Researcher: The target is a nucleotidyltransferase substrate binding protein from Pseudomonadota: MKLDLSPFENALQSLDKVLKEYKKNSNEFMRDACIQRFEYCYELSWKMLKRFLETTSPGINLIDELSFPDLIRVSNEKNLLRSDWEKWKIYRDARNATSHAYNEKKAKEVFSVIPDFYLEAEFLLNNLKKGNEHLE

The starting design is a minibinder of 84 residues: DNSSDFYMTRKEALYKLKNLKGDFEDDPEISKILDEAIAAAEAGDDEKLKELLEEGIEKAKKRKGVDYDMLGFHLEDILEYYLN

Folding the sequences together gives this model.
């Protein structure tokens, strides 16, 4: 069964757009727009990973019970991810910090992670698209 | 596990609502819901805030586009981690 990747792809396109606009106009409001889209893209990325593993590995009955580090390790071993747990921990910590991004120092810290996360999520999307072609 | 330990204070919920308001100023219905949600959160009126978040989520689902999908996601986030 093919995954519907449209929500994830559309979210990444939205994040890409605001990252490009931030380069043109680096203000607080545009930074917040990037952070909001990072939050959404981050959540979609691991949900798509989980759904993909469930679809392609039906013998793995406990995908829902994997810890997040184990979800990342398994996904990386399957060549779905650009980076390993060390980098994904940085993304997770940034995601957890987003609710504190009303503080400018925190917002800048969170933002510093987002361009690299975009590259990771783009890599993942491309691999999920390839994986979907095999599910027909 | 991934971000399941996440929860929000009132200050954090207000921050998210105010940022969303900035993204939806050109939608009068959504903008009004967000204004009322901000006021309810400032007043500590959790029952009213819950009603407004649920209304916003429902209206976001009827709209088309990634911005409204994101709106729904963030309002659900507030409902889950601030009011739950």
């Amino acid at each position: 069964m093919k995954l519907d990747l449209s929500p994830f792809e559309n979210a990444l396109q939205s994040l890409d757009k605001v990252l490009k606009e931030y380069k043109k106009n680096s203000n607080e409001f545009m930074r917040d727009a990037c952070i909001q889209r990072f939050e959404y893209c981050y959540e979609l990325s691991w949900k798509m990973l989980k759904r993909f593993l469930e679809t392609t590995s039906p013998g793995i009955n406990l995908i829902d019970e994997l810890s997040f580090p184990d979800l990342i390790r398994v996904s990386n071993e399957k060549n779905l991810l650009r980076s390993d747990w060390e980098k994904w921990k940085i993304y997770r910590d940034a995601r957890n910090a987003t609710s504190h991004a009303y503080n400018e120092k925190k917002a800048k810290e969170v933002f510093s992670v987002i361009p690299d996360f975009y590259l990771e999520a783009e890599f993942l999307l491309n691999n999920l698209k390839k994986g979907n072609e095999h599910l027909e | 596990d991934n971000s399941s330990d996440f929860y929000m204070t009132r200050k954090e919920a207000l921050y998210k609502l105010k940022n969303l308001k900035g993204d939806f100023e050109d939608d009068p219905e959504i903008s009004k819901i967000l204004d009322e949600a901000i006021a309810a959160a400032e007043a500590g009126d959790d029952e009213k805030l819950k009603e407004l978040l649920e209304e916003g989520i429902e209206k976001a689902k009827k709209r088309k586009g990634v911005d409204y999908d994101m709106l729904g996601f963030h309002l659900e986030d507030i409902l889950e981690y601030y009011l739950n």

How does it sit on the target?

Modeller: The predictions find no reliable placement for it. Every structure and outcome here is computed, with no measured affinity behind it.

Researcher: Briefly, what does N2G, in a loop at the binder's N-terminus, do to binding?

Modeller: It has no predicted effect. Glycine removes the amide side chain and only grazes target Y42, W46, F68 and R92. The starting sequence remains the working design.

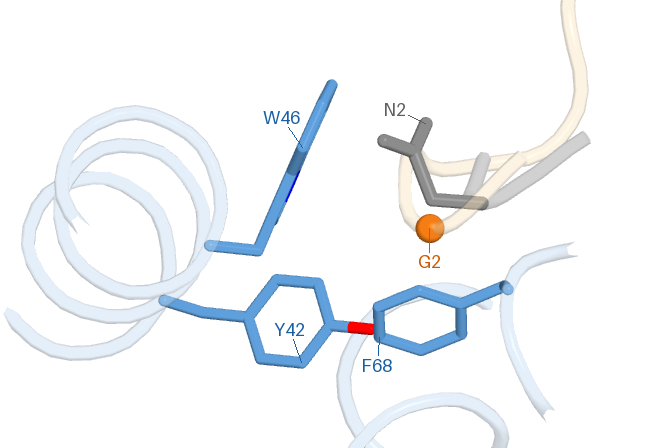
N2G near target Y42, W46 and F68, with the old side chain gray, the new one orange and target residues blue. Each close-up shows one of several predicted models, with close polar atoms joined by dashes; the text counts only contacts that most of the models share.

Researcher: Is K16M, in the binder's first helix, likely to reinforce the interaction?

Modeller: No, it is predicted to undermine it. Methionine removes a positive charge, but neither version has a settled position on the target, so contacts cannot explain the loss. K16 stays.

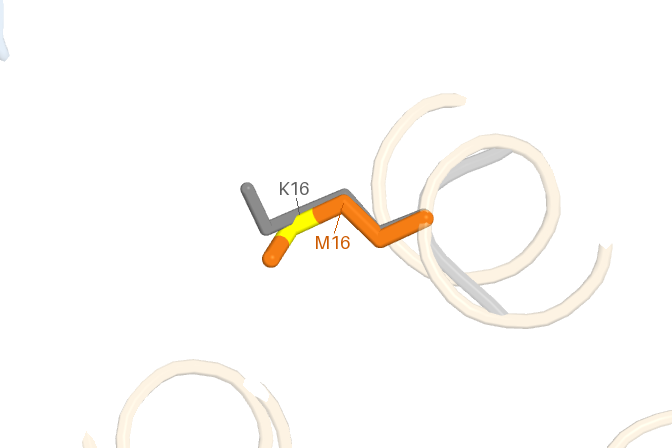
K16M, with the earlier binder laid onto the mutant's pose and no target residue close enough to draw.

Researcher: Does K16Y give the target a stronger partner than the working design?

Modeller: No, a weaker one is predicted, and the placement is still uncertain. Both a flexible and an aromatic neutral replacement do worse, which suggests that the lysine's charge is useful. We keep it.

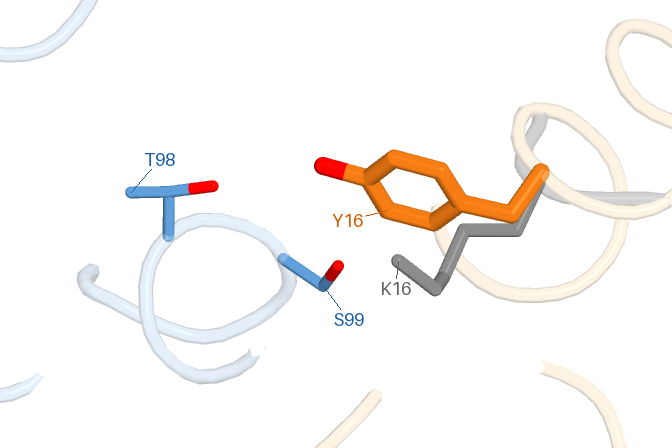
K16Y near target T98 and S99, with the earlier binder laid onto the mutant's pose.

Researcher: Does S3H, at the start of the first helix, improve complementarity?

Modeller: No, modelled binding is about unchanged. Exchanging a small hydroxyl side chain for an imidazole ring leaves the binder without a clear docking site, and the mutation is not kept.

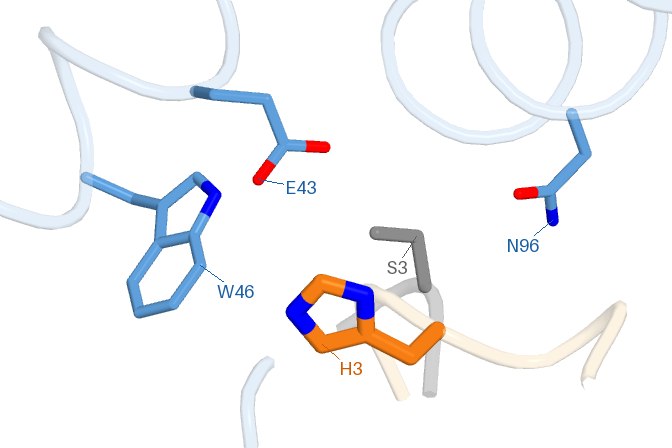
S3H with target E43, W46 and N96.

Researcher: Tell me whether F73Y, in the binder's fourth helix, affects binding.

Modeller: It seems to: predicted binding weakens. Tyrosine adds only a hydroxyl to the ring, but with neither complex reliably placed, I cannot tie that cost to a contact. F73 stays.

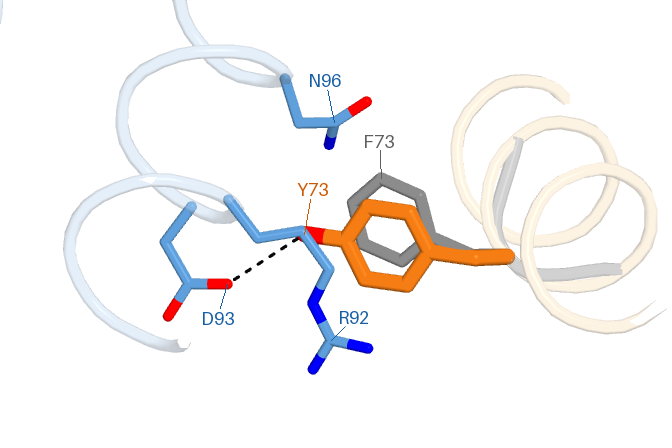
F73Y near target R92, D93 and N96, with the earlier binder laid onto the mutant's pose.

Researcher: And the effect of G22R, in the first helix?

Modeller: It improves predicted binding. The binder now takes a defined position, with R22 lying against target F29 and forming a salt bridge with target D32. Arginine plausibly suits this patch because its long side chain can cover a ring while its charged tip reaches a carboxylate. Replacing glycine may also steady the helix. This mutant becomes the working design.

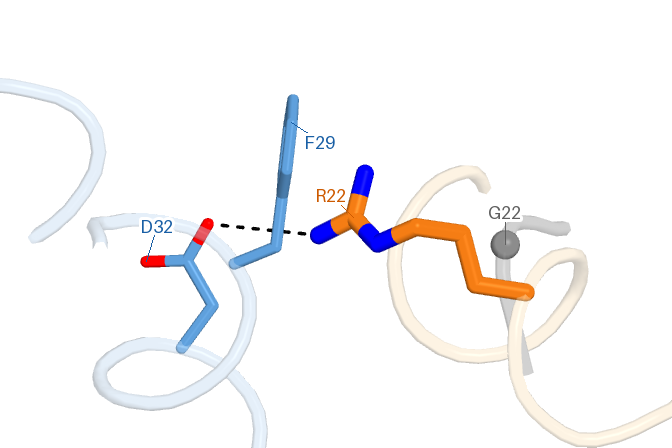
G22R with target F29 and D32.

Researcher: Is the interaction likely to be reinforced by R22V?

Modeller: No, the prediction is that it suffers. The arginine's contacts with target F29 and D32 give way to an uncertain placement. Valine is short and uncharged, so it probably cannot span that patch. R22 stays.

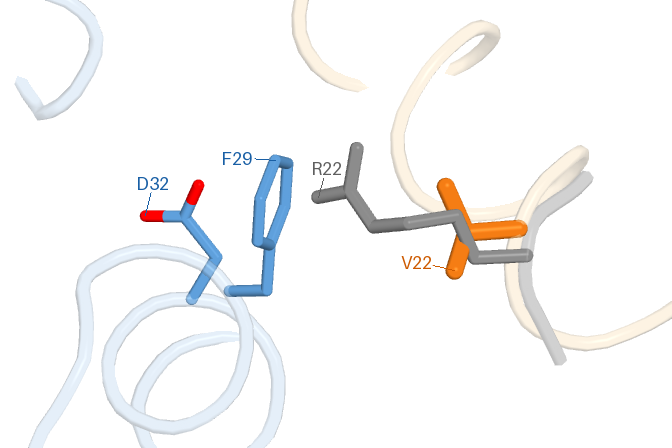
R22V with target F29 and D32.

Researcher: Would Y15M, also in the first helix, make a stronger partner?

Modeller: No, a weaker one, as modelled. Binder Y15 rests against target D32, A101 and Y102, with hydrogen bonds to D32 and the A101 backbone. Methionine keeps only the Y102 contact. It has neither the broad ring nor the hydroxyl, which likely explains the loss, so we retain tyrosine.

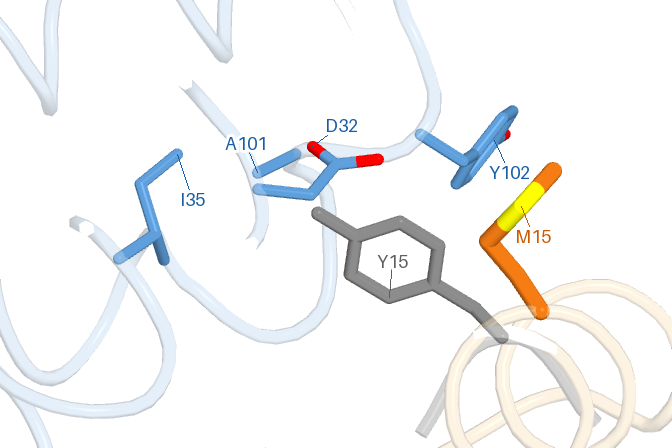
Y15M with target D32, I35, A101 and Y102.

Researcher: Does M70D, in the fourth helix, improve the fit?

Modeller: No, predicted binding is far worse. Binder M70 nestles against target Q36, R37 and Y40, whereas the mutant has no dependable placement. An acid near R37 might look attractive, but this spot appears to need methionine's nonpolar length, and burying a carboxylate is costly. M70 stays.

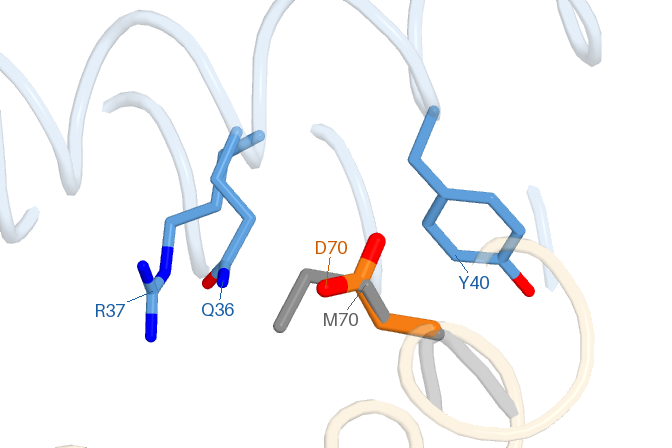
M70D laid onto the earlier design's pose, with target Q36, R37 and Y40.

Researcher: Tell me whether M8E, in the first helix, changes binding.

Modeller: It seems to: computed binding improves greatly. Methionine has no consistent target contact, while glutamate touches target H100 and hydrogen-bonds to it. A carboxylate is a good acceptor for histidine, which may explain the gain. Meanwhile, binder E12 gives up its own hydrogen bond to H100, and binder V66 leaves target A11. The working design is now M8E/G22R.

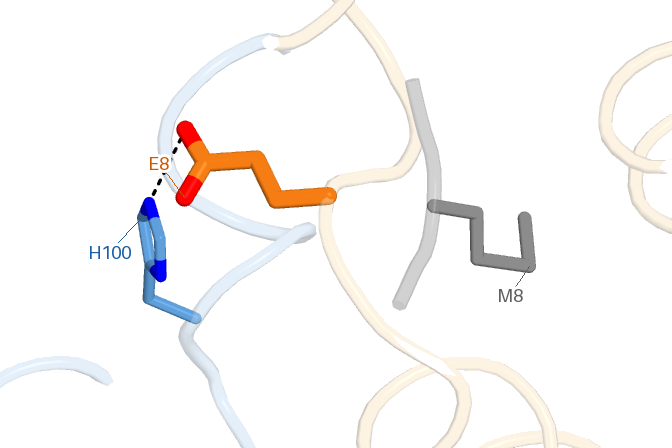
M8E with target H100.

Researcher: Briefly, what about D67W, in the fourth helix?

Modeller: It severely impairs predicted binding. Aspartate only brushes target S14 and R37, and tryptophan only brushes R37, while binder V66 shifts from target S14 to A11. These small changes do not readily explain so large a loss, though trading a negative charge near R37 for bulk may contribute. D67 stays.

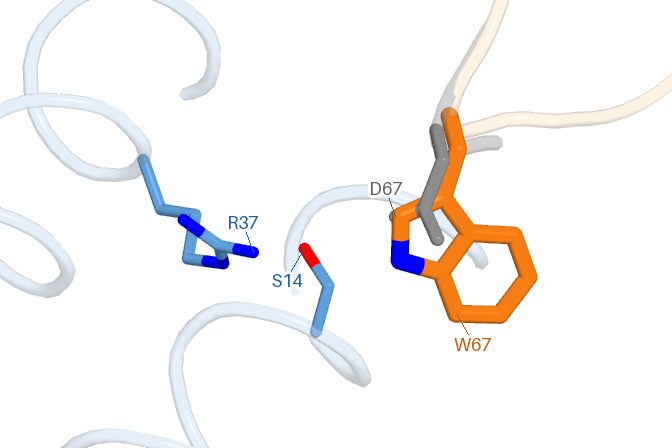
D67W with target S14 and R37.

Researcher: Is R22Y likely to strengthen the interaction?

Modeller: No, it is expected to weaken it. Tyrosine still lies against target F29 but cannot make the salt bridge to target D32. Taken with valine, this suggests that arginine's charge adds something beyond packing. We keep R22.

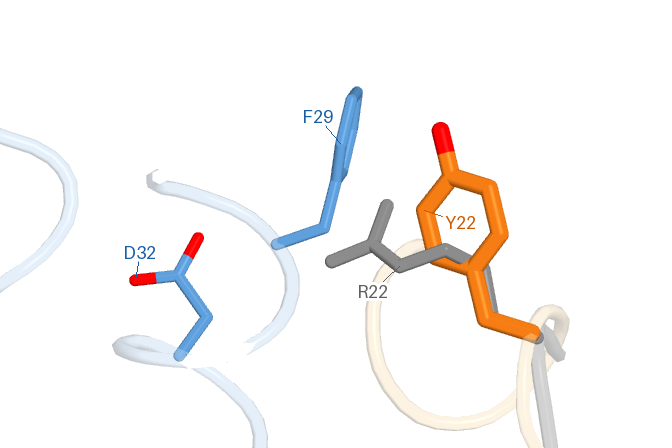
R22Y with target F29 and D32.

Researcher: Does D23N, next along that helix, give the target a stronger partner?

Modeller: No, an equivalent one in the predictions. A salt bridge to target R37 becomes hydrogen bonds to target Q36 and R37. Binder N19 gains contact with Q36 and a hydrogen bond to the target's D32 backbone, and binder D67 takes up a salt bridge with R37. Binder Y15 loses its bond to the target's A101 backbone. The exchanges appear to cancel, and D23 stays.

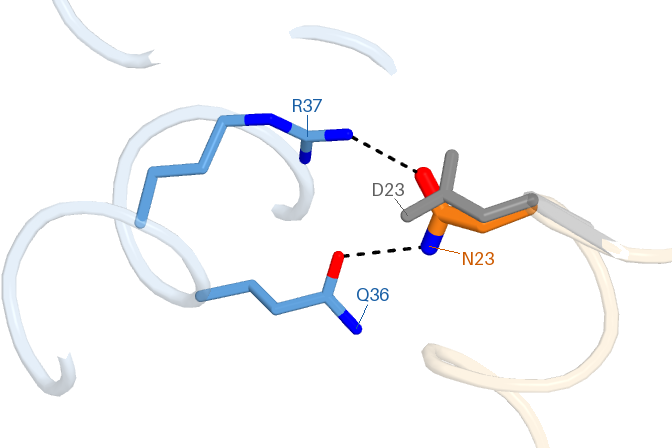
D23N with target Q36 and R37.

Researcher: Does Y15I improve complementarity at the interface?

Modeller: No, modelled binding worsens sharply. Isoleucine touches target Y102 but loses the tyrosine's packing and hydrogen bonds at target D32 and A101. Being hydrophobic seems insufficient here, and the mutation is dropped.

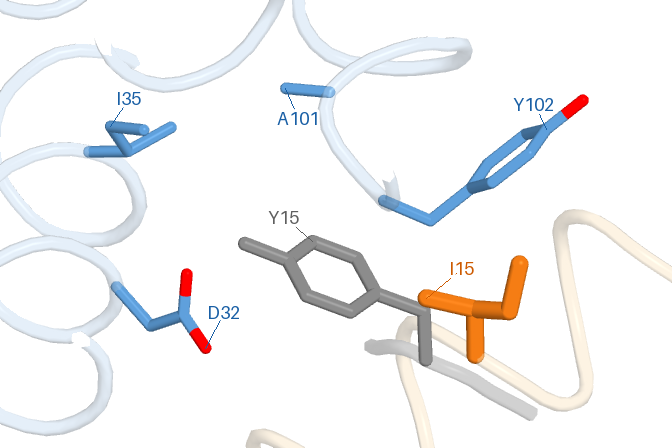
Y15I with target D32, I35, A101 and Y102.

Researcher: Tell me whether Y15M affects binding now that the binder carries E8.

Modeller: It seems to: predicted binding is much weaker. Again, only the contact with target Y102 survives at this position. Binder E12 regains its hydrogen bond to target H100, and binder K16 is no longer close to the like charge of target R95, but neither change appears to compensate. Y15 stays.

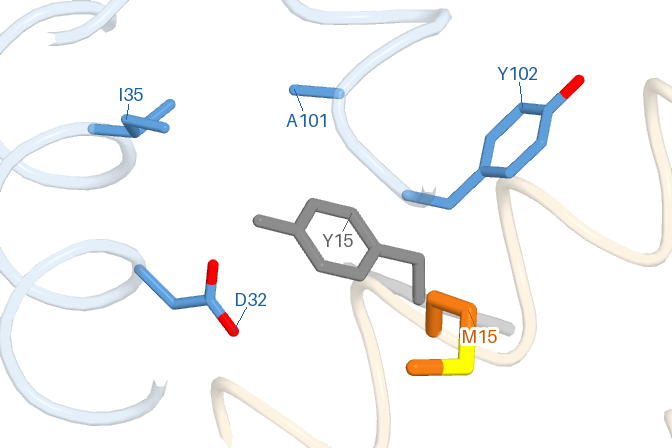
Y15M in the binder carrying E8, with target D32, I35, A101 and Y102.

Researcher: What does F73M do to binding?

Modeller: It impairs it greatly, by prediction. The binder's phenylalanine lies across target E39, Y40 and E43, and methionine keeps only Y40 and E43. A flexible chain probably covers this helical surface less well than a rigid, flat ring. We keep F73.

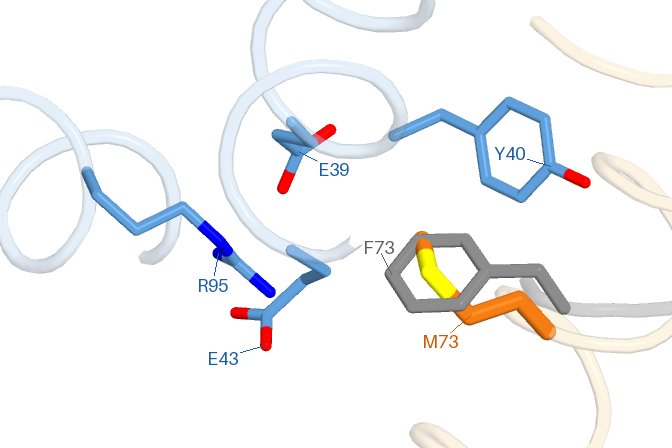
F73M with target E39, Y40, E43 and R95.

Researcher: Is F73L likely to reinforce the interaction?

Modeller: No, it is predicted to undermine it badly. Without the ring against target E39, Y40 and E43, the binder no longer settles into a clear position. Leucine is also nonpolar, so shape and size seem to matter. The working design is unchanged.

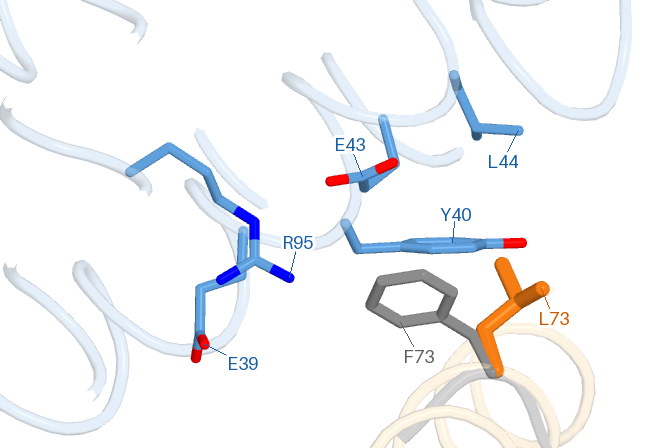
F73L laid onto the earlier design's pose, with target E39, Y40, E43, L44 and R95.

Researcher: Would E12Q, in the first helix, make a stronger partner than the working design?

Modeller: Yes, a stronger one is predicted. Glutamate simply rests on target S99. Glutamine keeps that contact, adds packing against target Y102, and hydrogen-bonds to the target backbone at T98, A101 and Y102. Its amide can donate as well as accept hydrogen bonds, which likely suits the backbone where a helix gives way to a loop. Elsewhere, binder K16 is no longer near target R95, and binder R22 loses its salt bridge to target D32. E12Q is carried forward.

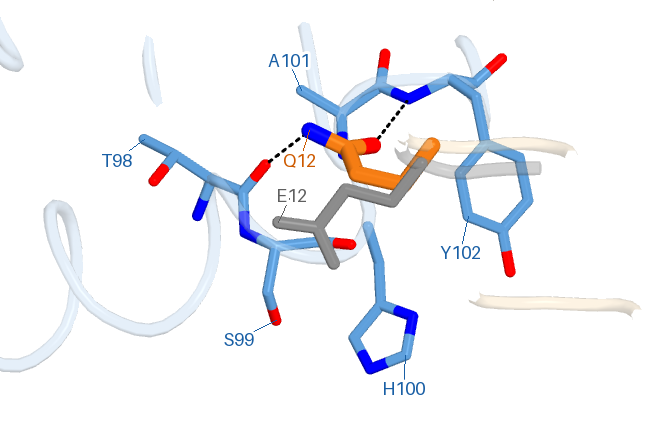
E12Q with target T98, S99, H100, A101 and Y102.

Researcher: Does F73H improve the fit with the target?

Modeller: No, computed binding is far worse. Histidine keeps target Y40 and E43 but loses E39, suggesting that a smaller, more polar ring is a poor substitute. Binder Q12 also loses its packing on target Y102 and its bond to the A101 backbone, although binder R22 recovers the salt bridge to target D32. F73 stays.

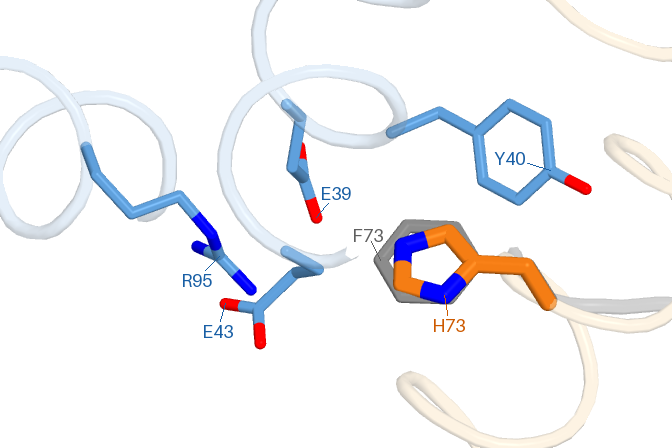
F73H with target E39, Y40, E43 and R95.

Researcher: Which design comes out best overall?

Modeller: M8E/E12Q/G22R, which has a confidently modelled interface and is predicted to bind far better than the start. Its sequence is: DNSSDFYETRKQALYKLKNLKRDFEDDPEISKILDEAIAAAEAGDDEKLKELLEEGIEKAKKRKGVDYDMLGFHLEDILEYYLN

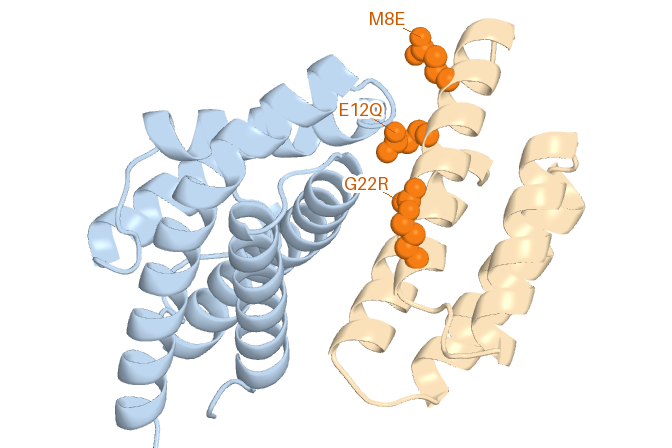
The final complex, with the target pale blue, the binder pale orange and the side chains of M8E/E12Q/G22R as orange spheres.

Researcher: What does this target want from a binder?

Modeller: The predictions favor an interface built on two binder helices. On the first, they favor tyrosine at 15, packing and hydrogen-bonding at target D32, and glutamine at 12, reaching the target backbone around T98 to Y102. Glutamate is preferred to methionine at 8, and arginine to glycine, valine or tyrosine at 22, against target F29. The reasons for those two are less secure, since the final interface shows neither E8's bond to target H100 nor R22's salt bridge. Lysine at 16 pairs with target E39 in the final model, and position 23 accepts aspartate or asparagine beside target Q36 and R37.

On the fourth helix, they favor nonpolar packing around target Y40, from methionine at 70 and phenylalanine at 73. Binder K11, N19, V66 and H74 also touch the target, but no mutant tests them.

The changes to avoid, as predicted, are methionine or isoleucine at 15, loss of the positive charge at 16 or 22, tryptophan at 67 and aspartate at 70. At 73, tyrosine, methionine, leucine and histidine all do worse, so the predictions favor a plain, nonpolar aromatic ring.